Substitutions in a minibinder for a CopG family regulator

Our starting design is a 64-residue minibinder that lays its first strand alongside a strand of the target and rests its second helix on the neighbouring surface. The target is a CopG family transcriptional regulator from the Terrabacteria group, or possibly one domain of it.

Target sequence: MAETEKLTINLSIMDLGQIDLLVEEGFYTNRTDMIRTAIRRELSRHDEVIKQSTVRLNMVMGVLVYTKDGLEKRLAKGEKLKIRVVGMLVIANDVPAELADATIESVVVLGSFRASKAVKEVLADRIK

Starting design: MSKFLEEVLASGVFQVNMVPDEKNGKPITRLIFIADDGTTKEKEFDTKEEAEDFLEELAEELAQ

The predicted pose of the binder on its target:
């Protein structure tokens, strides 16, 4: 996991009270620790479904990185990329916006998309 | 930028998988870098947090 994202959620008063009790008793260092642990546990219970869905939807699970050299190779082959990632997509800072524009047809990222401002701007209409 | 990172970046496209593993009876976390041509490079970490920090630093360096 390369980057955390901020998520705002509402919890019931009773749930929050029980979380605070667990923190007070030393089972977790803070509210965030408990909540993140619970989320990881619940995602783990669905691990097989997540893997099967990722394959069925033709998505890369994890971190996928494209550099200038990598995209130049794709440009030379005349191929346009349909990028589909669960996790994180990184378009390296050595990638000029023109190269990204010429090589990337579409972007689907469930999670985090890291790229320069110029690259994100040129791809804005292609991110879904 | 380490020599390891330079070699990984030379592939131009790679995927990173985080895999729990064990070394000498002690749990470790392994990052597997998979190039477009299927070749791999690996890096071991004592903890999951260290591996995640490495990935975050890598992503920040690459997208900075």
């Amino acid at each position: 996991m390369a980057e955390t994202e901020k998520l705002t959620i509402n919890l019931s008063i009773m749930d929050l009270g029980q979380i605070d009790l667990l923190v007070e008793e030393g089972f977790y260092t803070n509210r965030t620790d408990m909540i993140r642990t619970a989320i990881r546990r619940e995602l783990s219970r669905h691990d097989e479904v997540i893997k099967q869905s990722t394959v069925r939807l033709n998505m890369v699970m994890g971190v996928l990185v494209y550099t200038k050299d990598g995209l130049e190779k794709r440009l030379a082959k005349g191929e346009k990329l349909k990028i589909r990632v669960v996790g994180m997509l990184v378009i390296a800072n050595d990638v000029p916006a023109e190269l990204a524009d010429a090589t990337i047809e579409s972007v689907v990222v469930l999670g985090s998309f890291r790229a320069s401002k110029a690259v994100k701007e040129v791809l804005a209409d292609r991110i879904k | 930028m380490s020599k390891f990172l330079e070699e990984v970046l030379a592939s131009g496209v790679f995927q990173v998988n985080m895999v729990p593993d064990e070394k000498n009876g002690k749990p470790i976390t392994r990052l597997i870098f998979i190039a477009d041509d299927g070749t791999t490079k690996e890096k071991e970490f004592d903890t999951k947090e260290e591996a995640e920090d490495f990935l975050e630093e890598l992503a920040e360096e690459l997208a900075q």

In the binder's first strand, Phe14 and Val16 form backbone hydrogen bonds with target Val65 and Val63, respectively. In the binder's loops, Gly12 hydrogen-bonds to target Thr67, and Asp36 makes a salt bridge with target Arg74. Along the second helix, Glu56 pairs with target Arg114, Ala59 meets target Met88, and Leu62 lies against target Val65, Val90 and Ala92.

Every structure and binding outcome here is a computed prediction, not a laboratory measurement. All substitutions are in the binder, and each mutant is built on the running best and compared with it.

1. What does Met18Ile, in the first strand, do to the starting design? Result: Predicted affinity is higher, and this mutant becomes the running best. Neither side chain keeps a lasting contact with the target, so contacts do not explain the gain. Isoleucine's preference for strands may help the binder hold its shape.

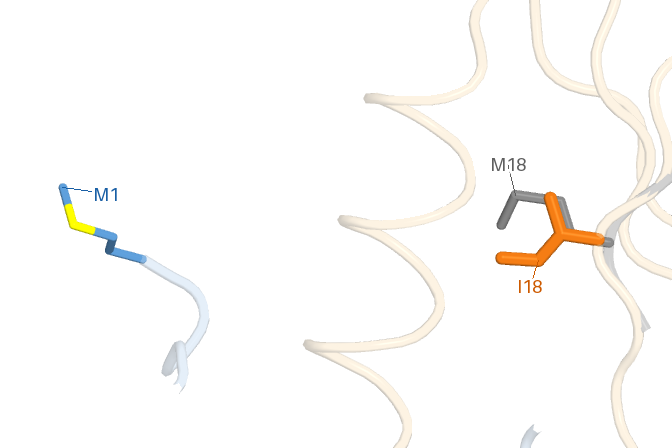
Met18Ile is shown with target Met1, with the old side chain gray, the new one orange and the target's residues blue. Here and below, any dashes link polar atoms that lie close in one sampled model; the text counts only contacts that most of the models share.

2. How does Lys48Tyr fare in the second helix? Result: It scores about level with the running best and is set aside. The lysine only grazes target Arg40, whereas the tyrosine rests against it, and binder Glu49 gains a salt bridge to the same arginine. Added contacts need not improve a design.

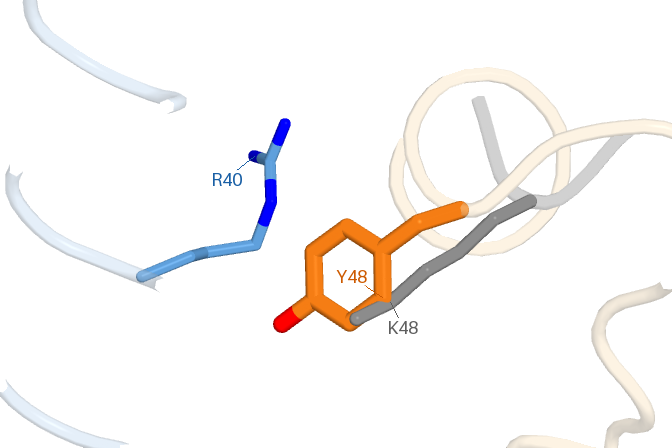
Lys48Tyr is shown with target Arg40.

3. What happens when Phe14Glu puts an acid in the first strand? Result: The mutant is expected to be a weaker binder, so Phe14 stays. Glutamate keeps the backbone bond to target Val65 but trades packing there for contact with target Tyr66 and a salt bridge to target Arg74. The binder shifts, gaining strand contacts with target Met61, Gly62 and Leu64 while its loop lets go of target Thr67 and Tyr66. In this design, the losses seem to outweigh the gains.

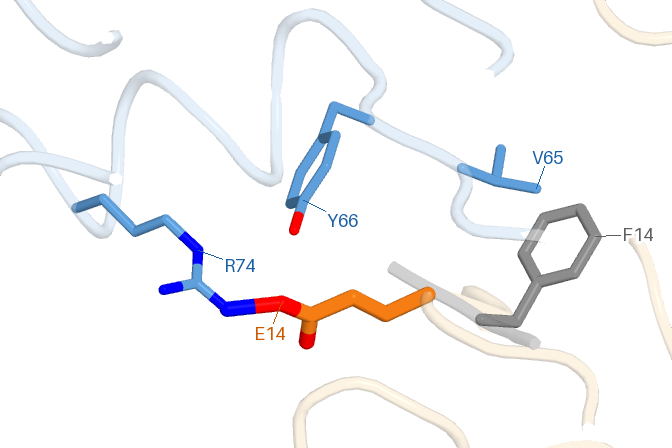
Phe14Glu is shown with target Val65, Tyr66 and Arg74.

4. And the opposite charge, Phe14Lys? Result: It scores far below the running best. The phenylalanine lies against target Val65, but with lysine the binder cannot be placed reliably. Repulsion from target Arg74 is one possible cause.

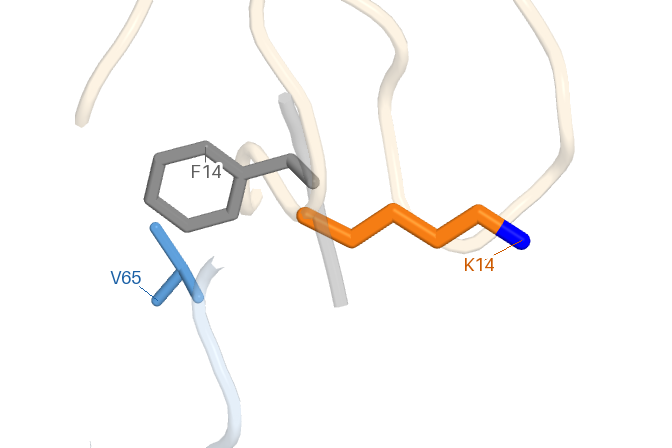
Phe14Lys is shown with target Val65.

5. What about a larger ring, Phe14Trp? Result: Predicted affinity is lower. The backbone bond to target Val65 survives, but the packing against that valine goes, as does a hydrogen bond from binder Gln15 to the backbone of target Met61. Tryptophan may fit poorly in the space phenylalanine occupies.

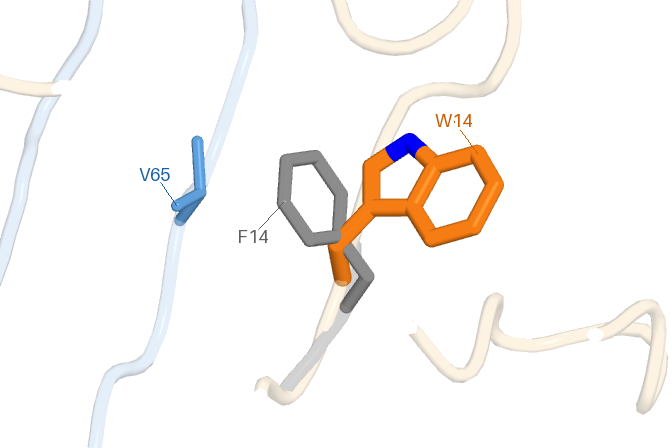
Phe14Trp is shown with target Val65.

6. What do you expect from Gly12Ser, in the loop before the first strand, together with Ala63Leu, at the end of the second helix? Result: The pair scores above the running best and replaces it. Serine keeps the hydrogen bonds to target Thr67 and adds contact with target Asp69. Leucine touches target Arg114 and Ala115, as alanine does, and also reaches the hydrophobic target Val90. Binder Gln15 loses its bond to target Met61. Either substitution, or both, could account for the gain.

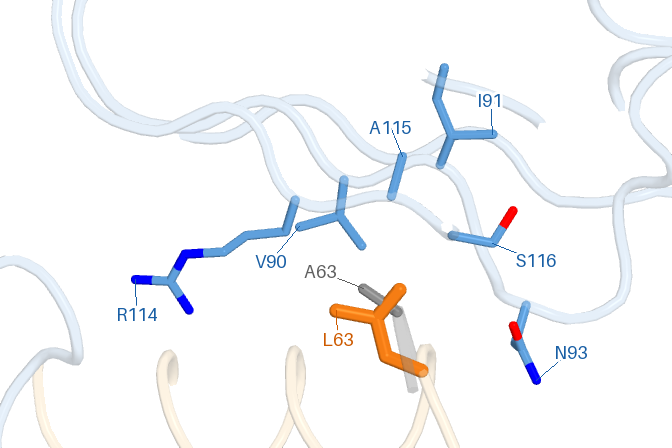
Ala63Leu is shown with target Val90, Ile91, Asn93, Arg114, Ala115 and Ser116.

7. How does the second helix take Leu62Phe? Result: A weaker binder is expected, and Leu62 stays. The ring retains contact with target Val65 and Ala92, and the backbone still bonds to target Asn93, but target Thr67 replaces Val90 as a partner. Although binder Gln15 picks up target Leu64, leucine's shape appears the better match for this hydrophobic patch.

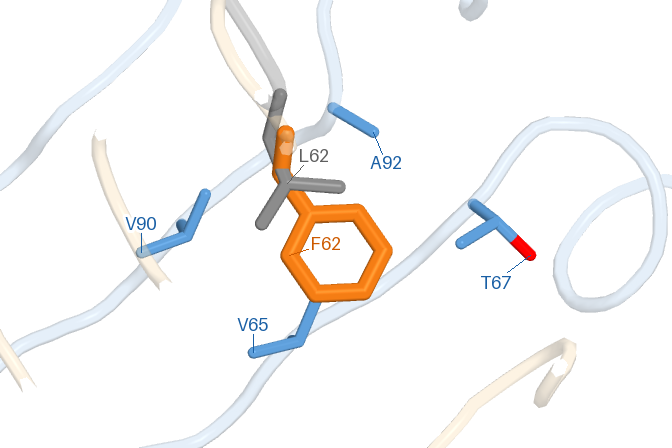
Leu62Phe is shown with target Val65, Thr67, Val90 and Ala92.

8. Back in the loop, what does Ser12Ile do? Result: Predicted affinity is much lower. Isoleucine still touches target Asp69 and adds target Gly70, while binder Glu60 gains a hydrogen bond to target Ala2. However, the backbone-to-backbone bond with target Thr67 is lost, though another bond to that residue remains. A bulky, branched side chain may distort this loop.

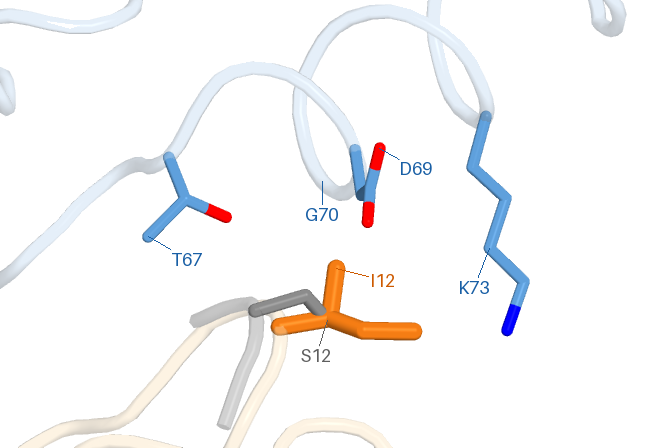
Ser12Ile is shown with target Thr67, Asp69, Gly70 and Lys73.

9. What if we combine Ile28Pro, in the second strand, with Leu63Glu, in the second helix? Result: This mutant falls far below the running best, and no dependable complex emerges. Binder Ile28 has no regular partner on the target, but proline could disrupt its strand. Glutamate puts a charge where leucine meets target Val90, Arg114 and Ala115. We cannot separate the two effects.

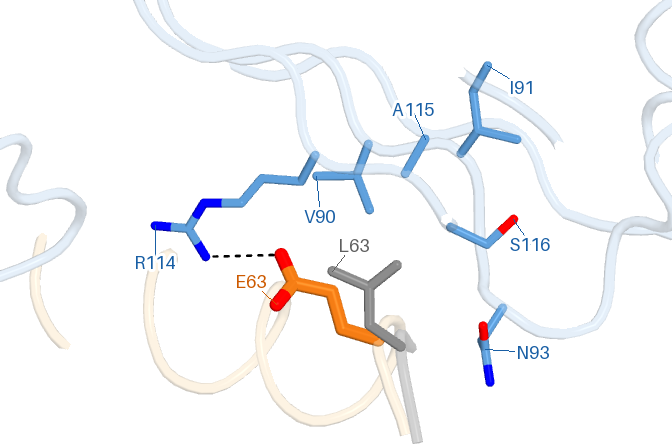
Leu63Glu is shown with target Val90, Ile91, Asn93, Arg114, Ala115 and Ser116.

10. How do Glu52Tyr and Leu62Thr, both in the second helix, fare together? Result: The mutant is expected to bind much more weakly, and its position on the target is uncertain. Binder Glu52 has no persistent target contact to lose, whereas Leu62 covers target Val65, Val90 and Ala92. That makes the shorter, polar threonine the likelier cause, though it is not tested alone.

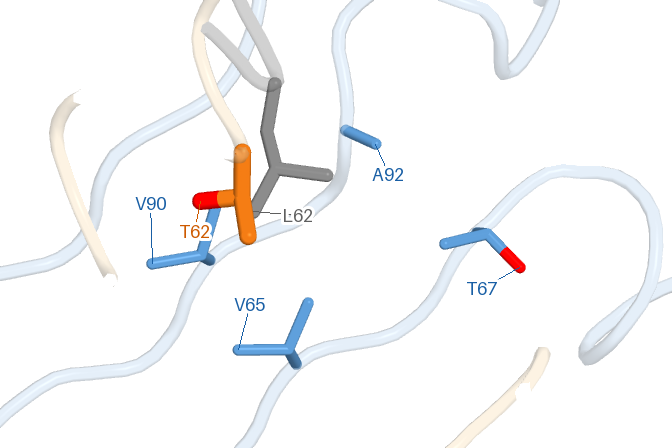
Leu62Thr is shown with target Val65, Thr67, Val90 and Ala92.

11. What does Leu62Gly do by itself? Result: It scores far below the running best, with no trustworthy placement on the target. Glycine has no side chain to cover target Val65, Val90 and Ala92, and it tends to loosen helices. Both effects may contribute.

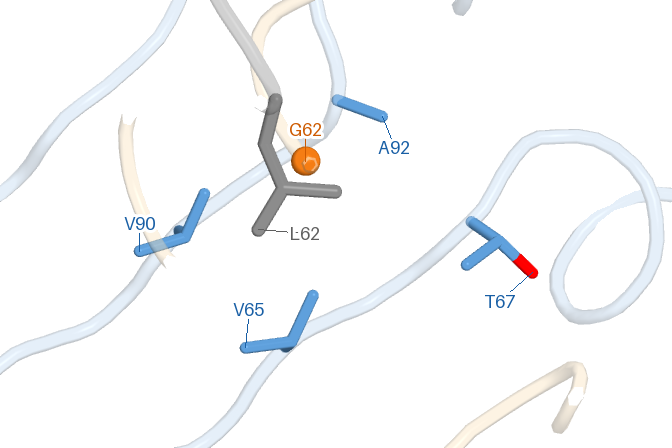
Leu62Gly is shown with target Val65, Thr67, Val90 and Ala92.

12. Where would you rank Ser12Tyr in the loop combined with Glu52Lys in the second helix? Result: Predicted affinity is far lower, and the binding arrangement is unresolved. Tyrosine may be too large for serine's place beside target Thr67 and Asp69, which would agree with the isoleucine mutant. The charge reversal could also matter, even though binder Glu52 makes no lasting target contact.

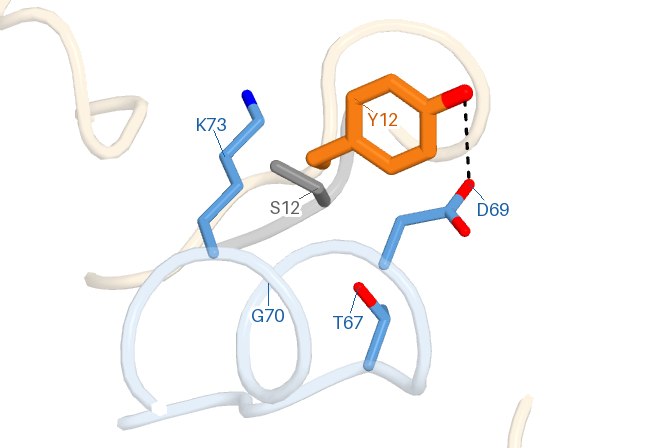
Ser12Tyr is shown with target Thr67, Asp69, Gly70 and Lys73.

13. What does Phe14Glu do in the first strand of the present running best? Result: The mutant is expected to be a much stronger binder and becomes the running best. As in mutant 3, glutamate keeps the backbone bond to target Val65, moves its packing to target Tyr66 and forms a salt bridge with target Arg74. Binder Gln15 and Ile18 gain contacts with target Leu64 and Gly62, binder Asp36 pairs with target Lys73, and binder Ser12 releases target Thr67 and Asp69. Only Gly12Ser and Ala63Leu distinguish this sequence from mutant 3, so the reversal depends on one or both. Perhaps Leu63 steadies the helix while the strand adjusts, but the contacts do not settle the matter.

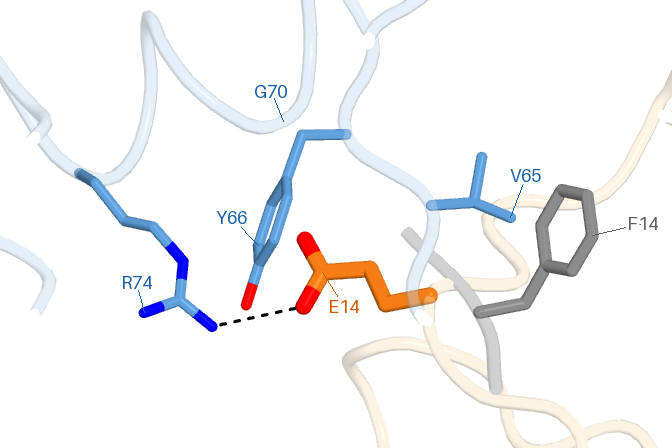
Phe14Glu is shown with target Val65, Tyr66, Gly70 and Arg74.

14. What follows from Ala59Lys in the second helix? Result: It scores far below the running best. Alanine sits against target Met88, while lysine also reaches target Val90 and Arg114, bringing two positive charges together. Binder Glu56 loses its salt bridge to that arginine, and binder Leu63 loses target Ala115. Repulsion and crowding are both plausible causes.

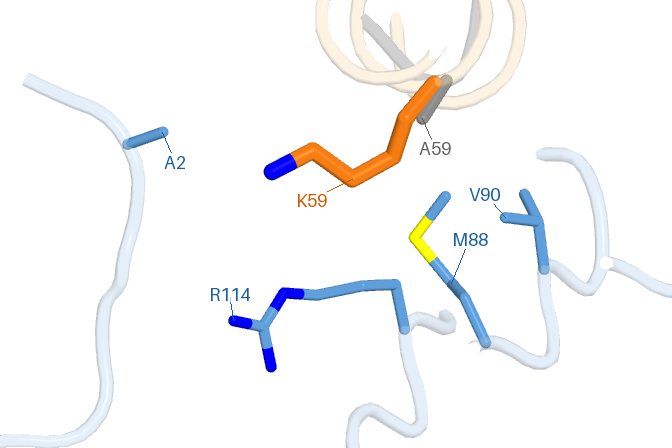
Ala59Lys is shown with target Ala2, Met88, Val90 and Arg114.

15. And an uncharged side chain there, Ala59Met? Result: Predicted affinity is again much lower, so Ala59 stays. Methionine contacts target Val63 instead of Met88. Binder Ile18 gains a backbone bond to target Met61, but binder Val16, Glu56 and Leu62 lose their side-chain contacts with target Val63, Arg114 and Val65, respectively. Since both long replacements do badly, size looks like the shared problem.

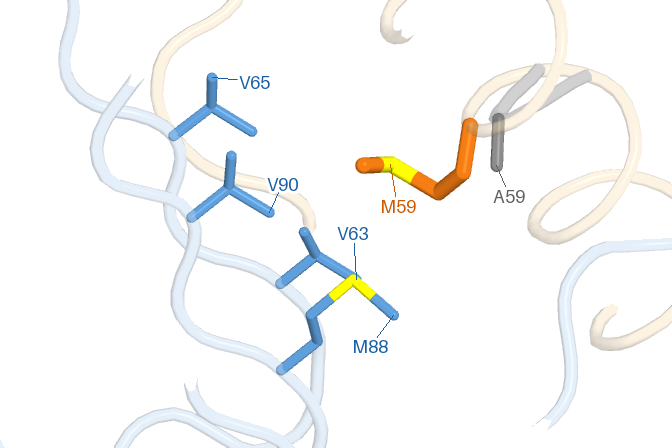
Ala59Met is shown with target Val63, Val65, Met88 and Val90, with the old binder laid onto the new pose.

16. What comes of Asn17Asp in the first strand with Glu52Leu in the second helix? Result: Predicted affinity is essentially unchanged, and neither substitution is kept. Aspartate, like asparagine, only brushes target Met61, and leucine makes a new but marginal contact with target Ala2. A salt bridge from binder Glu49 to target Arg40 disappears at no evident net cost.

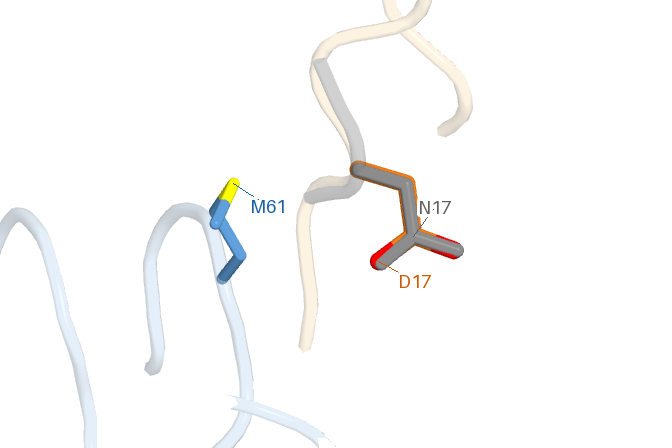
Asn17Asp is shown with target Met61.

17. How does a charge reversal in the second helix, Glu60Arg, turn out? Result: It scores on a par with the running best, which stays as it is. Neither side chain engages the target consistently, which probably explains the tolerance, although binder Ile18 loses contact with target Gly62.

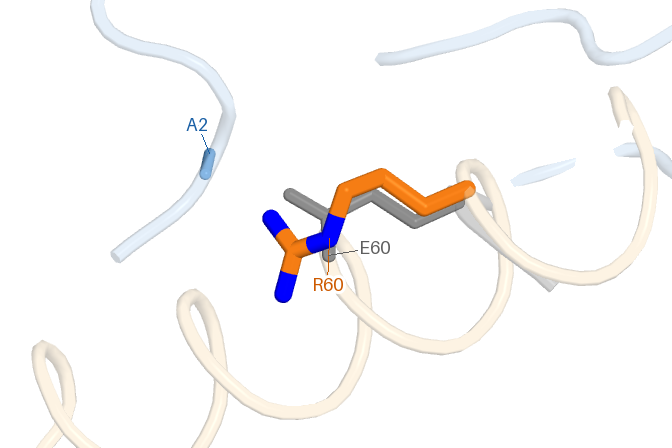
Glu60Arg is shown with target Ala2.

The best design overall is mutant 13, carrying Gly12Ser, Phe14Glu, Met18Ile and Ala63Leu. Its predicted affinity is far higher than that of the starting design, and its interface is modelled with confidence.

Final design: MSKFLEEVLASSVEQVNIVPDEKNGKPITRLIFIADDGTTKEKEFDTKEEAEDFLEELAEELLQ

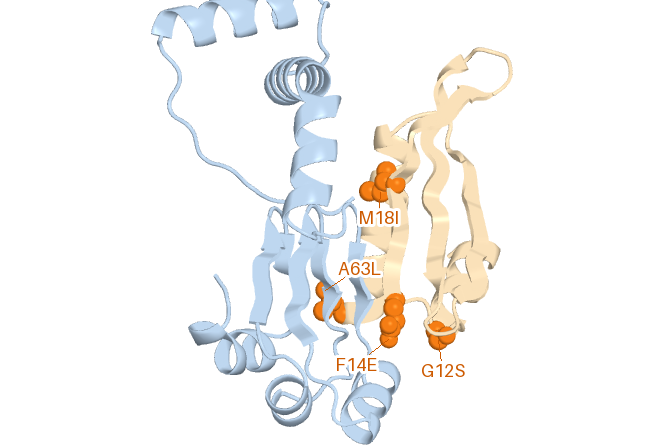
The whole final complex is shown with the target pale blue, the binder pale orange and the side chains that differ from the start as orange spheres.

So what does this target want from a binder? The predictions favor a strand that pairs with target Val65 and Val63 through the backbone of binder positions 14 and 16, supported by Gln15 and Ile18. They also favor acids facing the target's basic residues: binder Glu14, Asp36 and Glu56 meet target Arg74, Lys73 and Arg114. Glu14 comes with a condition, since it helps with Ser12 and Leu63 present and hurts when both are absent.

On the binder's helix, the predictions favor hydrophobic side chains of the proper size: a small Ala59 against target Met88, and Leu62 across target Val65, Val90 and Ala92. Binder Leu63 extends that packing, though its benefit is seen only together with Ser12. The substitutions tried at binder positions 17, 48 and 60 leave the design about where it is.

The predictions argue against long side chains at binder position 59, glycine or phenylalanine at 62, and lysine or tryptophan at 14. Bulk at 12 also looks unfavorable, as do polar replacements at 62 and 63, although the evidence for those last two positions comes only from double mutants.